The target is the ABC transporter C-terminal domain-containing protein from Tepidimonas sp.; the sequence shown may be only one domain of it.

Target sequence: TPSHPATDASAALPTPQRRLGYKERRELEALPGRIEALEAEQRTIEAELGNGTLYGRDPQRAQALAERHAAIEVALMEALERWEALDGWAREESRGSR

Starting design, a nanobody and the first template: QVQLQESGGGLVQAGGSLRLSCAASGSMDDFYRMGWYRQAPGKEREQVAGILSSGSTHYADSVKGRFTISRDNDTVYLQMNSLKPEDTAVYYCAALLRKGESSLRFESYWGQGTQVTVSS

Predicted complex (target, then binder):
Amino acid sequence: TPSHPATDASAALPTPQRRLGYKERRELEALPGRIEALEAEQRTIEAELGNGTLYGRDPQRAQALAERHAAIEVALMEALERWEALDGWAREESRGSR
Amino acid sequence: QVQLQESGGGLVQAGGSLRLSCAASGSMDDFYRMGWYRQAPGKEREQVAGILSSGSTHYADSVKGRFTISRDNDTVYLQMNSLKPEDTAVYYCAALLRKGESSLRFESYWGQGTQVTVSS
Repeated sequence: TPSHPATDASAALPTPQRRLGYKERRELEALPGRIEALEAEQRTIEAELGNGTLYGRDPQRAQALAERHAAIEVALMEALERWEALDGWAREESRGSR
Repeated sequence: QVQLQESGGGLVQAGGSLRLSCAASGSMDDFYRMGWYRQAPGKEREQVAGILSSGSTHYADSVKGRFTISRDNDTVYLQMNSLKPEDTAVYYCAALLRKGESSLRFESYWGQGTQVTVSS
């Protein structure tokens, strides 16, 4: 049974290679753009909430923006986790030539 | 270039606690996310916990309320309480750095893993 305390290069060989399917590879290519779009929306929300006048002028909109901001944080975490997982598998796949 | 080194794994009785550490060597100024994954024998690697550079945290449902991720400078920790035999796995630290401005790039780095074994 491979247990993997990682100080020995031969004992640290990655799990058997899993290959990205075509759909997964397309997803990996698309994730940076999705992350960038979420970040841009987040910056826009932060700017609108940060000037301080919206809470007095339109408190319902301010609350909706705060809720959207929180949802963006969740979406970003999920996209980054997905990207990490897919990129990790892609790098394991490419190391086979050594 | 960033290298990650996990520590803190070991053998523990069910109900016990362990604290994993992941120390980064190299510049982490560009880090965006650090987190923990685990892989049990015969299973695919799964996300356990993550922390963004903003401080936001996220946990897999199976560990919510029992595990806590935290960060101090270039070290991330995973406090694991109320451990169950099902938590037995090799735990991996991962870091995601954001590089470049005009051509957005993400670079991921992975540690070699630390074994956690929870006996019943």

Residues are numbered sequentially along each chain. The structures described here, and the direction of every change in binding, are computed predictions that no measurement has confirmed.

## Variant 1: L104I and S108Q

Both mutations lie in the nanobody's CDR3. In the template, Leu104 packs against the target's Glu36, while Ser108 hydrogen-bonds to Asp87 and its backbone hydrogen-bonds to Arg91. The L104I/S108Q variant is predicted to bind less strongly, so the template is kept. The model gives no reliable placement for this variant. Its new contacts therefore cannot be read, and the two mutations cannot be told apart.

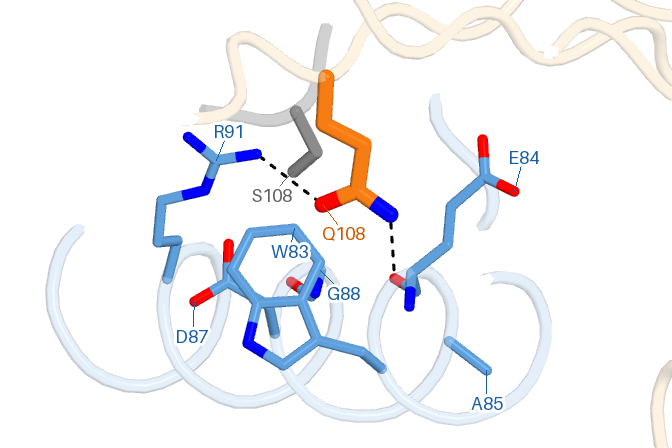
Close-up of S108Q, with the old side chain in gray, the new one in orange and the target's Trp83, Glu84, Ala85, Asp87, Gly88 and Arg91 in blue. Each close-up shows one of several predicted models, with close polar atoms joined by dashes; the text goes by what most predictions agree on, which may be fewer bonds.

## Variant 2: L96H

Leu96, also in CDR3, packs on the target's Leu80, Trp83 and Glu84. When L96H is introduced into the template, predicted binding to the target is greatly weakened, and the template stays unchanged. The variant has no dependable modelled pose. A likely reason is polarity: histidine is more polar than leucine and should suit the greasy surface of Leu80 and Trp83 less well.

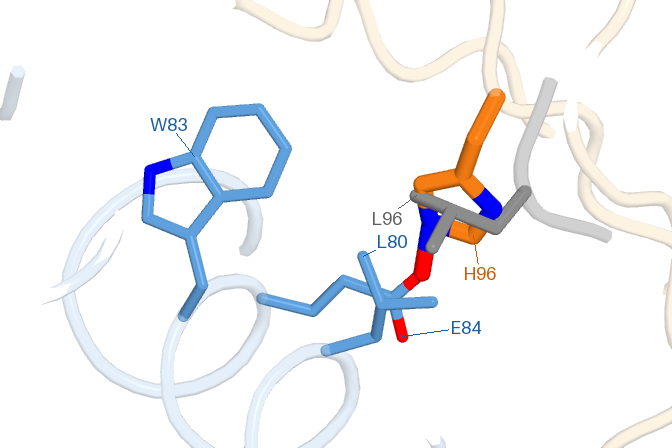
Close-up of L96H beside the target's Leu80, Trp83 and Glu84.

## Variant 3: T57H and E107Q

Thr57 in CDR2 only grazes the target's Met77, and Glu107 in CDR3 has no lasting contact with the target. The T57H/E107Q substitution reduces predicted affinity for the target, and the template is retained. His57 still only grazes Met77, and Gln107 makes a slight contact with Arg91. Elsewhere, the nanobody's Arg33 loses its packing on Met77 and its salt bridge with Glu81, and Gln47 loses a hydrogen bond to Glu81. Losing that charge pairing may explain the drop, though the contacts do not show which mutation causes it.

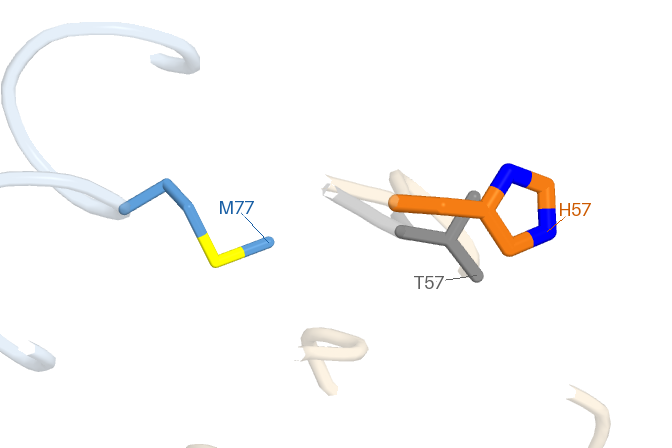
Close-up of T57H, with the target's Met77.

## Variant 4: L52F

Leu52 sits in CDR2 and packs on the target's Met77. L52F and predicted binding to the target: the direction is downward, by a large margin. The template does not change. No trustworthy pose is available for Phe52, so its contacts are unknown. Phenylalanine is bulkier than leucine, and it may simply be too large for the space beside Met77.

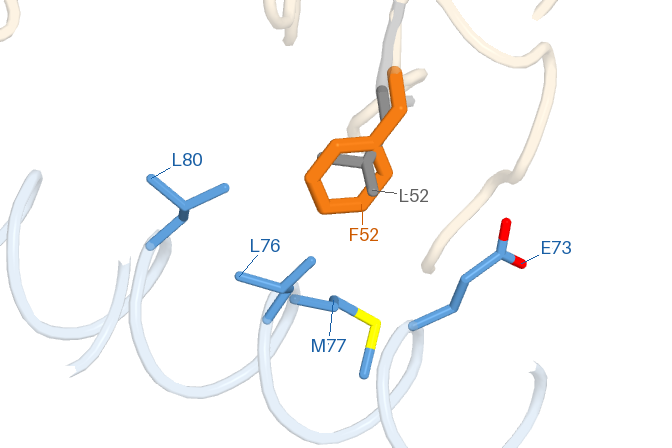
Close-up of L52F, with the target's Glu73, Leu76, Met77 and Leu80.

## Variant 5: L104P

Leu104 packs on the target's Glu36 in the template. The predicted consequence of L104P for complex formation with the target is a gain, and the variant becomes the new template. Pro104 makes only a slight contact with Trp83, so the contacts do not explain the improvement. They do suggest that little was lost, since a greasy leucine is a poor partner for a charged glutamate.

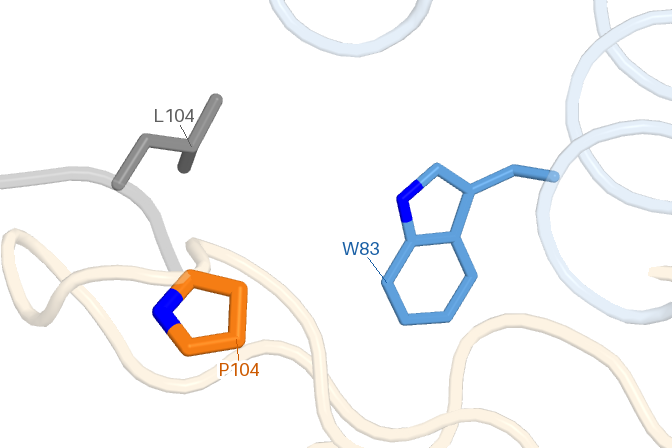
Close-up of L104P near the target's Trp83, with the old binder laid onto the new pose.

## Variant 6: Y32L and L52I

Tyr32 in CDR1 hydrogen-bonds to the target's Glu39 and packs on Glu39 and Leu80; Leu52 packs on Met77. If the template is edited by Y32L and L52I together, it is predicted to bind the target more strongly, and this pair is carried forward. Leu32 now packs on Leu80, and Ile52 reaches Glu73, Met77 and Leu80.

The whole pose shifts. Arg33 gains packing on Leu80 but loses Met77 and its salt bridge with Glu81. Ala94 packs on Glu84, the backbone of Leu96 hydrogen-bonds to Glu84, and His58 loses its hydrogen bond to Glu81. Greasy side chains facing Leu80 and Met77 are a plausible source of the gain, but credit cannot be divided between the two mutations.

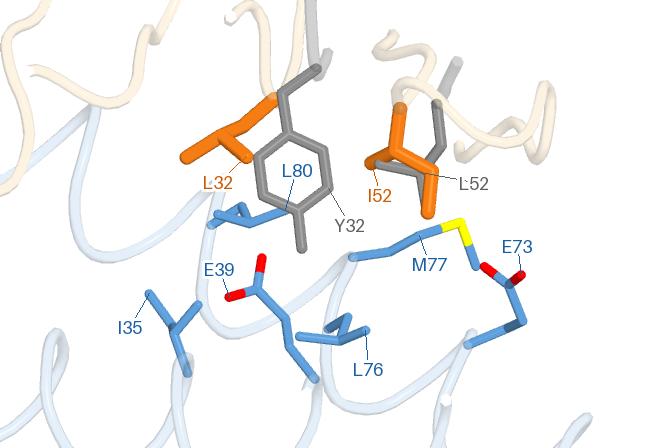
Close-up of Y32L and L52I, with the target's Ile35, Glu39, Glu73, Leu76, Met77 and Leu80.

## Variant 7: I52V and S56G

Both mutations are in CDR2. Ile52 packs on the target's Glu73, Met77 and Leu80, while Ser56 hydrogen-bonds to Glu73 and packs on Met77. The I52V/S56G variant is expected to bind less strongly, and the template stands. Val52 keeps only Met77, and Gly56 just grazes it. Ser54 also loses its hydrogen bond to Glu73, and Arg98 its salt bridge with Glu36. The likely reason is reduced size: valine is smaller than isoleucine, and glycine has no side chain to offer. The contributions remain unseparated.

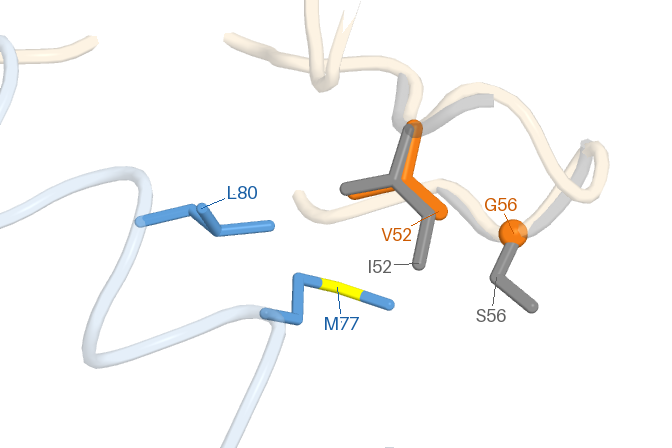
Close-up of I52V and S56G, with the target's Met77 and Leu80 and the old binder laid onto the new pose.

## Variant 8: H58Y and E107F

His58 in CDR2 makes a slight contact with the target's Met77, and Glu107 in CDR3 touches Trp83 and Arg91 lightly. When H58Y and E107F are introduced into the template, predicted binding to the target is greatly weakened, and neither mutation is kept. Tyr58 has no lasting contact with the target, Phe107 packs on Arg91, and Arg98 loses its salt bridge with Glu36. Removing the negative charge of Glu107 from beside the positive Arg91 may contribute, but the pair leaves this open.

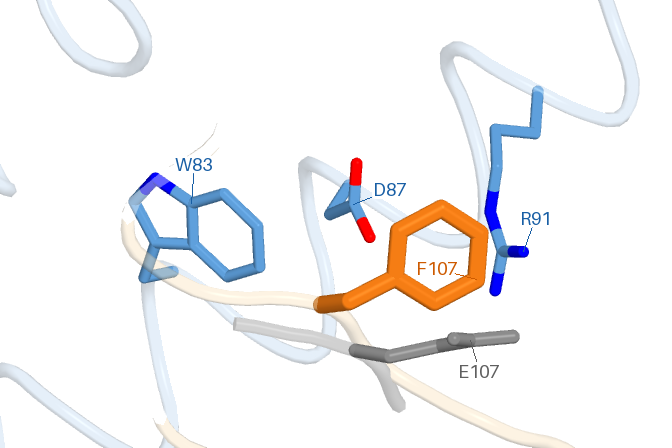
Close-up of E107F, with the target's Trp83, Asp87 and Arg91.

## Variant 9: F106I

Phe106 in CDR3 packs on the target's Pro32, Ile35 and Trp83. The F106I substitution greatly reduces predicted affinity for the target, and the template remains in place. Ile106 still packs on the same three residues. Elsewhere, the backbone hydrogen bond from Leu96 to Glu84, the salt bridge from Arg98 to Glu36 and the packing of Arg105 on Pro32 all disappear. Isoleucine is smaller and has no aromatic ring, so it probably fills this greasy site less well.

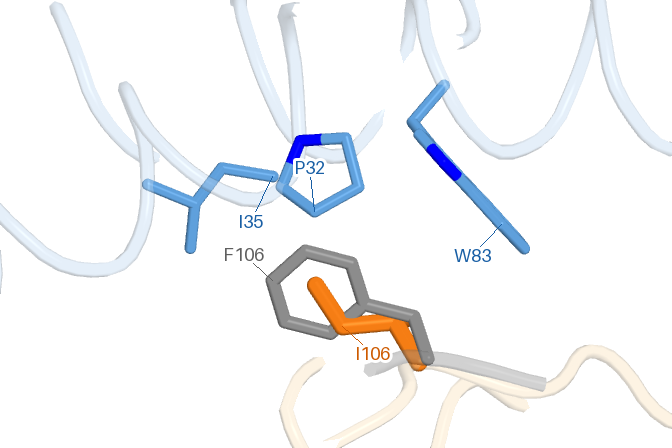
Close-up of F106I against the target's Pro32, Ile35 and Trp83, with the old binder laid onto the new pose.

## Variant 10: L32N

Leu32, in CDR1, packs on the target's Leu80. L32N and predicted binding to the target: the direction is downward, and the change is large. The template is unaltered. The variant cannot be placed with confidence, so the fate of the contact is unknown. Asparagine is polar and is probably a poor match for the greasy Leu80.

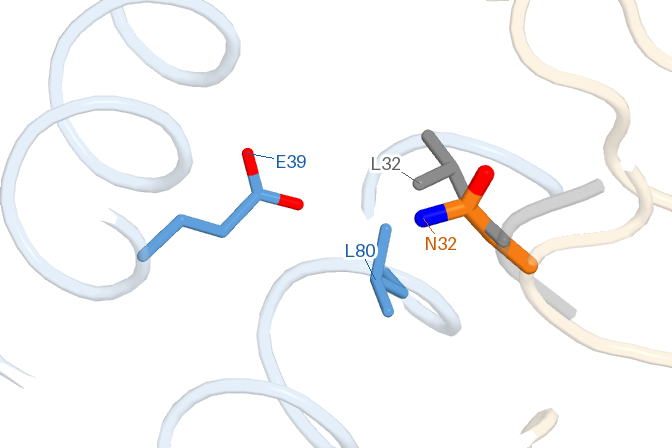
Close-up of L32N, with the target's Glu39 and Leu80.

## Variant 11: S54N and L96R

Ser54 in CDR2 hydrogen-bonds to the target's Glu73. Leu96 packs on Leu80 and Trp83, and its backbone hydrogen-bonds to Glu84. The predicted consequence of S54N with L96R for complex formation with the target is a large loss, and the template is kept. Again the modelled pose is too uncertain to read. The charge of Arg96 probably sits badly against Leu80 and Trp83, though the share due to S54N is unknown.

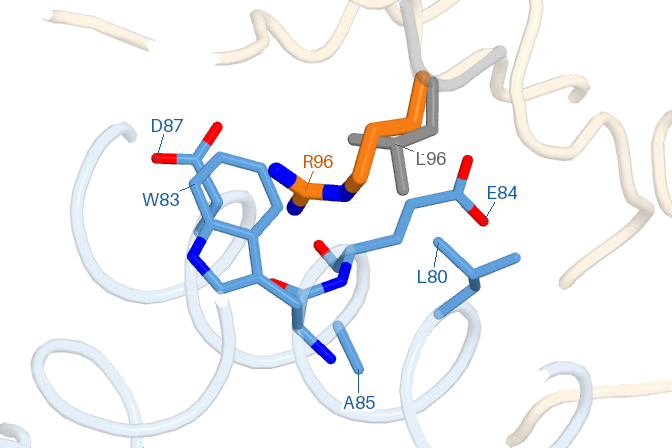
Close-up of L96R, laid onto the earlier design's pose, with the target's Leu80, Trp83, Glu84, Ala85 and Asp87.

## Variant 12: S108T

Ser108 packs on the target's Asp87 and hydrogen-bonds to it through both side chain and backbone. If the template is edited by S108T, it is predicted to bind the target less strongly, and the mutation is dropped. Thr108 keeps a hydrogen bond to Asp87 and packs on Glu84, but the backbone hydrogen bond is gone. So is the one from Leu96 to Glu84. These losses may matter, although the contacts do not settle the question.

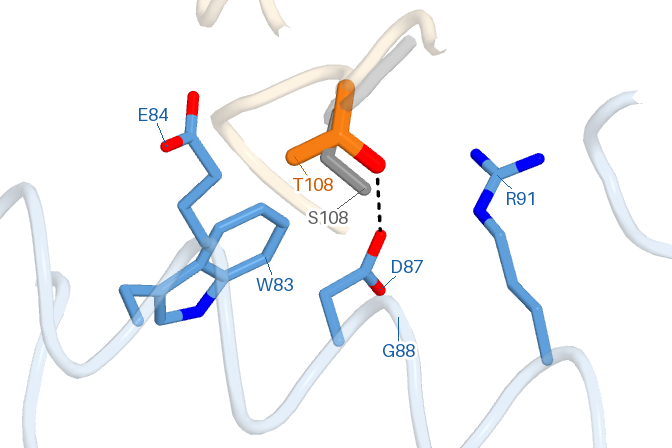
Close-up of S108T, with the target's Trp83, Glu84, Asp87, Gly88 and Arg91.

## Variant 13: R33K and I52L

Arg33 in CDR1 packs on the target's Leu80, Glu81 and Glu84 and forms a salt bridge with Glu84; Ile52 packs on Glu73, Met77 and Leu80. The R33K/I52L variant is predicted to bind about as strongly, and the template is left as it was. Lys33 keeps the salt bridge and the packing on Leu80 and Glu81, while Leu52 keeps only Met77.

His58 gains a hydrogen bond to Glu81. Leu96 loses its backbone hydrogen bond to Glu84, and Arg98 and Arg105 lose contacts with Glu36. The near-even result probably reflects like replacing like: one positive residue for another, and one greasy residue for another.

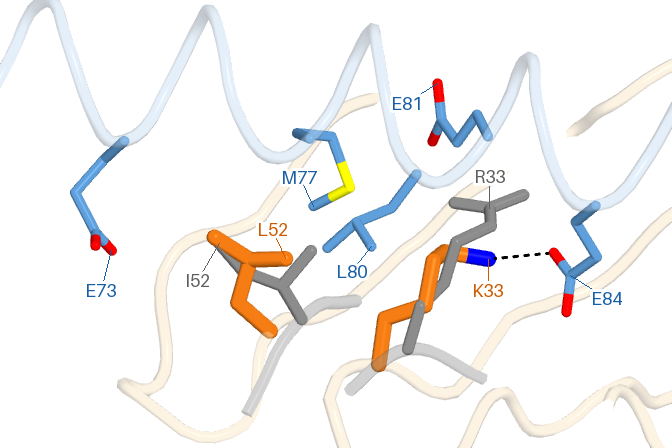
Close-up of R33K and I52L, with the target's Glu73, Met77, Leu80, Glu81 and Glu84.

## Variant 14: S56N and S108N

Ser56 hydrogen-bonds to the target's Glu73 and packs on Met77, and Ser108 is bound to Asp87 as before. When S56N and S108N are introduced into the template, predicted binding to the target is greatly weakened, and the template holds. Asn56 only grazes Glu73 and Met77. Asn108 packs on Trp83 and Glu84 and hydrogen-bonds to Asp87 and to the backbone of Glu84.

Arg33 and His58 gain contacts with Glu81, whereas Leu96, Arg98 and Arg105 lose contacts with Glu84, Glu36 and Pro32 respectively. The missing hydrogen bond from residue 56 to Glu73 is one possible cause, but the two mutations are not separated.

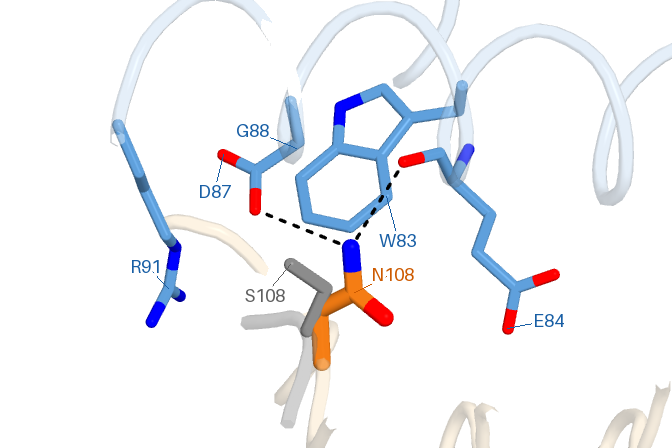
Close-up of S108N, with the target's Trp83, Glu84, Asp87, Gly88 and Arg91.

## Variant 15: S54V and R105S

Ser54 hydrogen-bonds to the target's Glu73. Arg105 in CDR3 packs on Pro32 and Glu36 and forms a salt bridge with Glu36. The S54V/R105S substitution greatly reduces predicted affinity for the target, and the template is not replaced. Val54 merely grazes Glu73, and Ser105 has no lasting contact. Valine's side chain cannot hydrogen-bond to Glu73, which may account for part of the loss; the pair does not show how much.

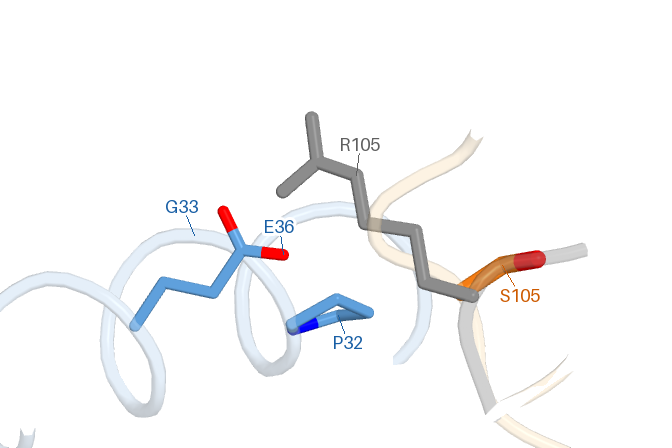
Close-up of R105S, with the target's Pro32, Gly33 and Glu36.

## Variant 16: H58K and S108L

His58 only brushes the target's Met77, while Ser108 packs on Asp87 and hydrogen-bonds to it through side chain and backbone. H58K with S108L and predicted binding to the target: the direction is upward, and the variant becomes the template. Lys58 packs on Met77 and Glu81 and forms a salt bridge with Glu81. Leu108 gives up Asp87 and packs on Glu84.

The pose shifts, and Arg33 also gains a salt bridge with Glu81. Tyr37 loses its hydrogen bond to the backbone of Glu81, and both Tyr37 and Ala94 lose packing on Glu84. The positive charge of lysine beside Glu81 is the likeliest source of the gain, though S108L may share in it.

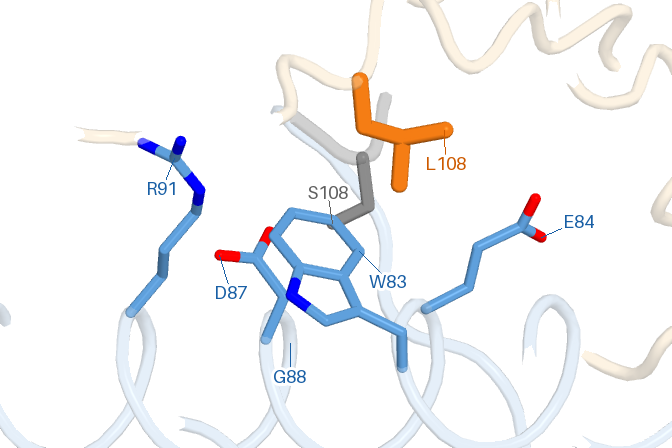
Close-up of S108L, with the target's Trp83, Glu84, Asp87, Gly88 and Arg91.

## Variant 17: F106I

This mutation is now made in the new template, where Phe106 again packs on the target's Pro32, Ile35 and Trp83. The predicted consequence of F106I for complex formation with the target is a large loss, and the template is kept. Ile106 holds Ile35 and Trp83 but not Pro32. The pose shifts: Tyr37 and Ala94 gain packing on Glu84 and Arg45 a salt bridge with Glu92, while Arg105 loses both Pro32 and Glu36. The smaller, non-aromatic side chain probably covers this greasy site less completely.

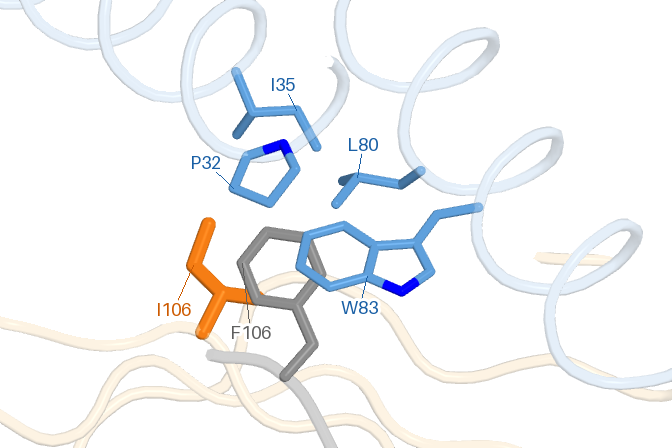
Close-up of F106I in the later template, with the target's Pro32, Ile35, Leu80 and Trp83.

## Variant 18: R105A

Arg105 packs on the target's Pro32 and forms a salt bridge with Glu36. If the template is edited by R105A, it is predicted to bind the target about as strongly, and the template stays. Ala105 still packs on Pro32 but has no charge to pair with Glu36. That salt bridge therefore probably adds little in this setting.

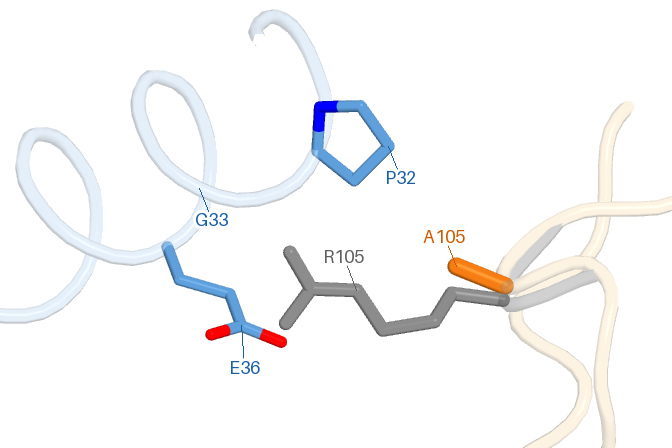
Close-up of R105A, with the target's Pro32, Gly33 and Glu36.

## Overall best design

The best design is the template from variant 16, which carries Y32L, L52I, H58K, L104P and S108L. It is predicted to bind far more strongly than the starting design.

Final sequence: QVQLQESGGGLVQAGGSLRLSCAASGSMDDFLRMGWYRQAPGKEREQVAGIISSGSTKYADSVKGRFTISRDNDTVYLQMNSLKPEDTAVYYCAALLRKGESSPRFELYWGQGTQVTVSS

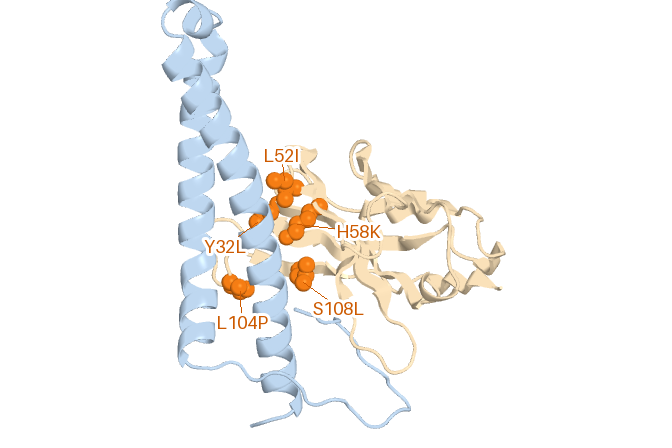
The whole final complex, with the target in pale blue, the binder in pale orange and the side chains that differ from the start shown as orange spheres.

## What this target wants from a binder

The target presents greasy residues (Pro32, Ile35, Met77, Leu80, Trp83) among many glutamates, and the predictions favor a binder that answers both. The clearest requirement is at position 106, where phenylalanine beats isoleucine in two templates. Position 96 favors leucine over histidine, and arginine also fares badly there, though alongside S54N. At position 32, leucine is strongly preferred to asparagine. Position 52 favors a mid-sized greasy residue: phenylalanine alone is costly, isoleucine and leucine both appear workable, and valine is tested only with S56G.

Positive charge suits the glutamates, but not equally everywhere. Position 33 pairs with Glu81 and Glu84 and seems to accept arginine or lysine. Lysine at 58 pairs with Glu81, though its gain comes together with S108L. Arginine at 105 appears dispensable, since alanine does about as well.

Serines at 54 and 56 hydrogen-bond to Glu73, and every variant that changes either one is predicted to be worse, always with a second mutation present. Proline at 104 is favored for reasons the contacts do not show. At 108, threonine alone is unfavorable, while leucine is tested only alongside Lys58. The predictions advise against asparagine at 32 and polar or charged side chains at 96, against shrinking Phe106, and against excess bulk at 52.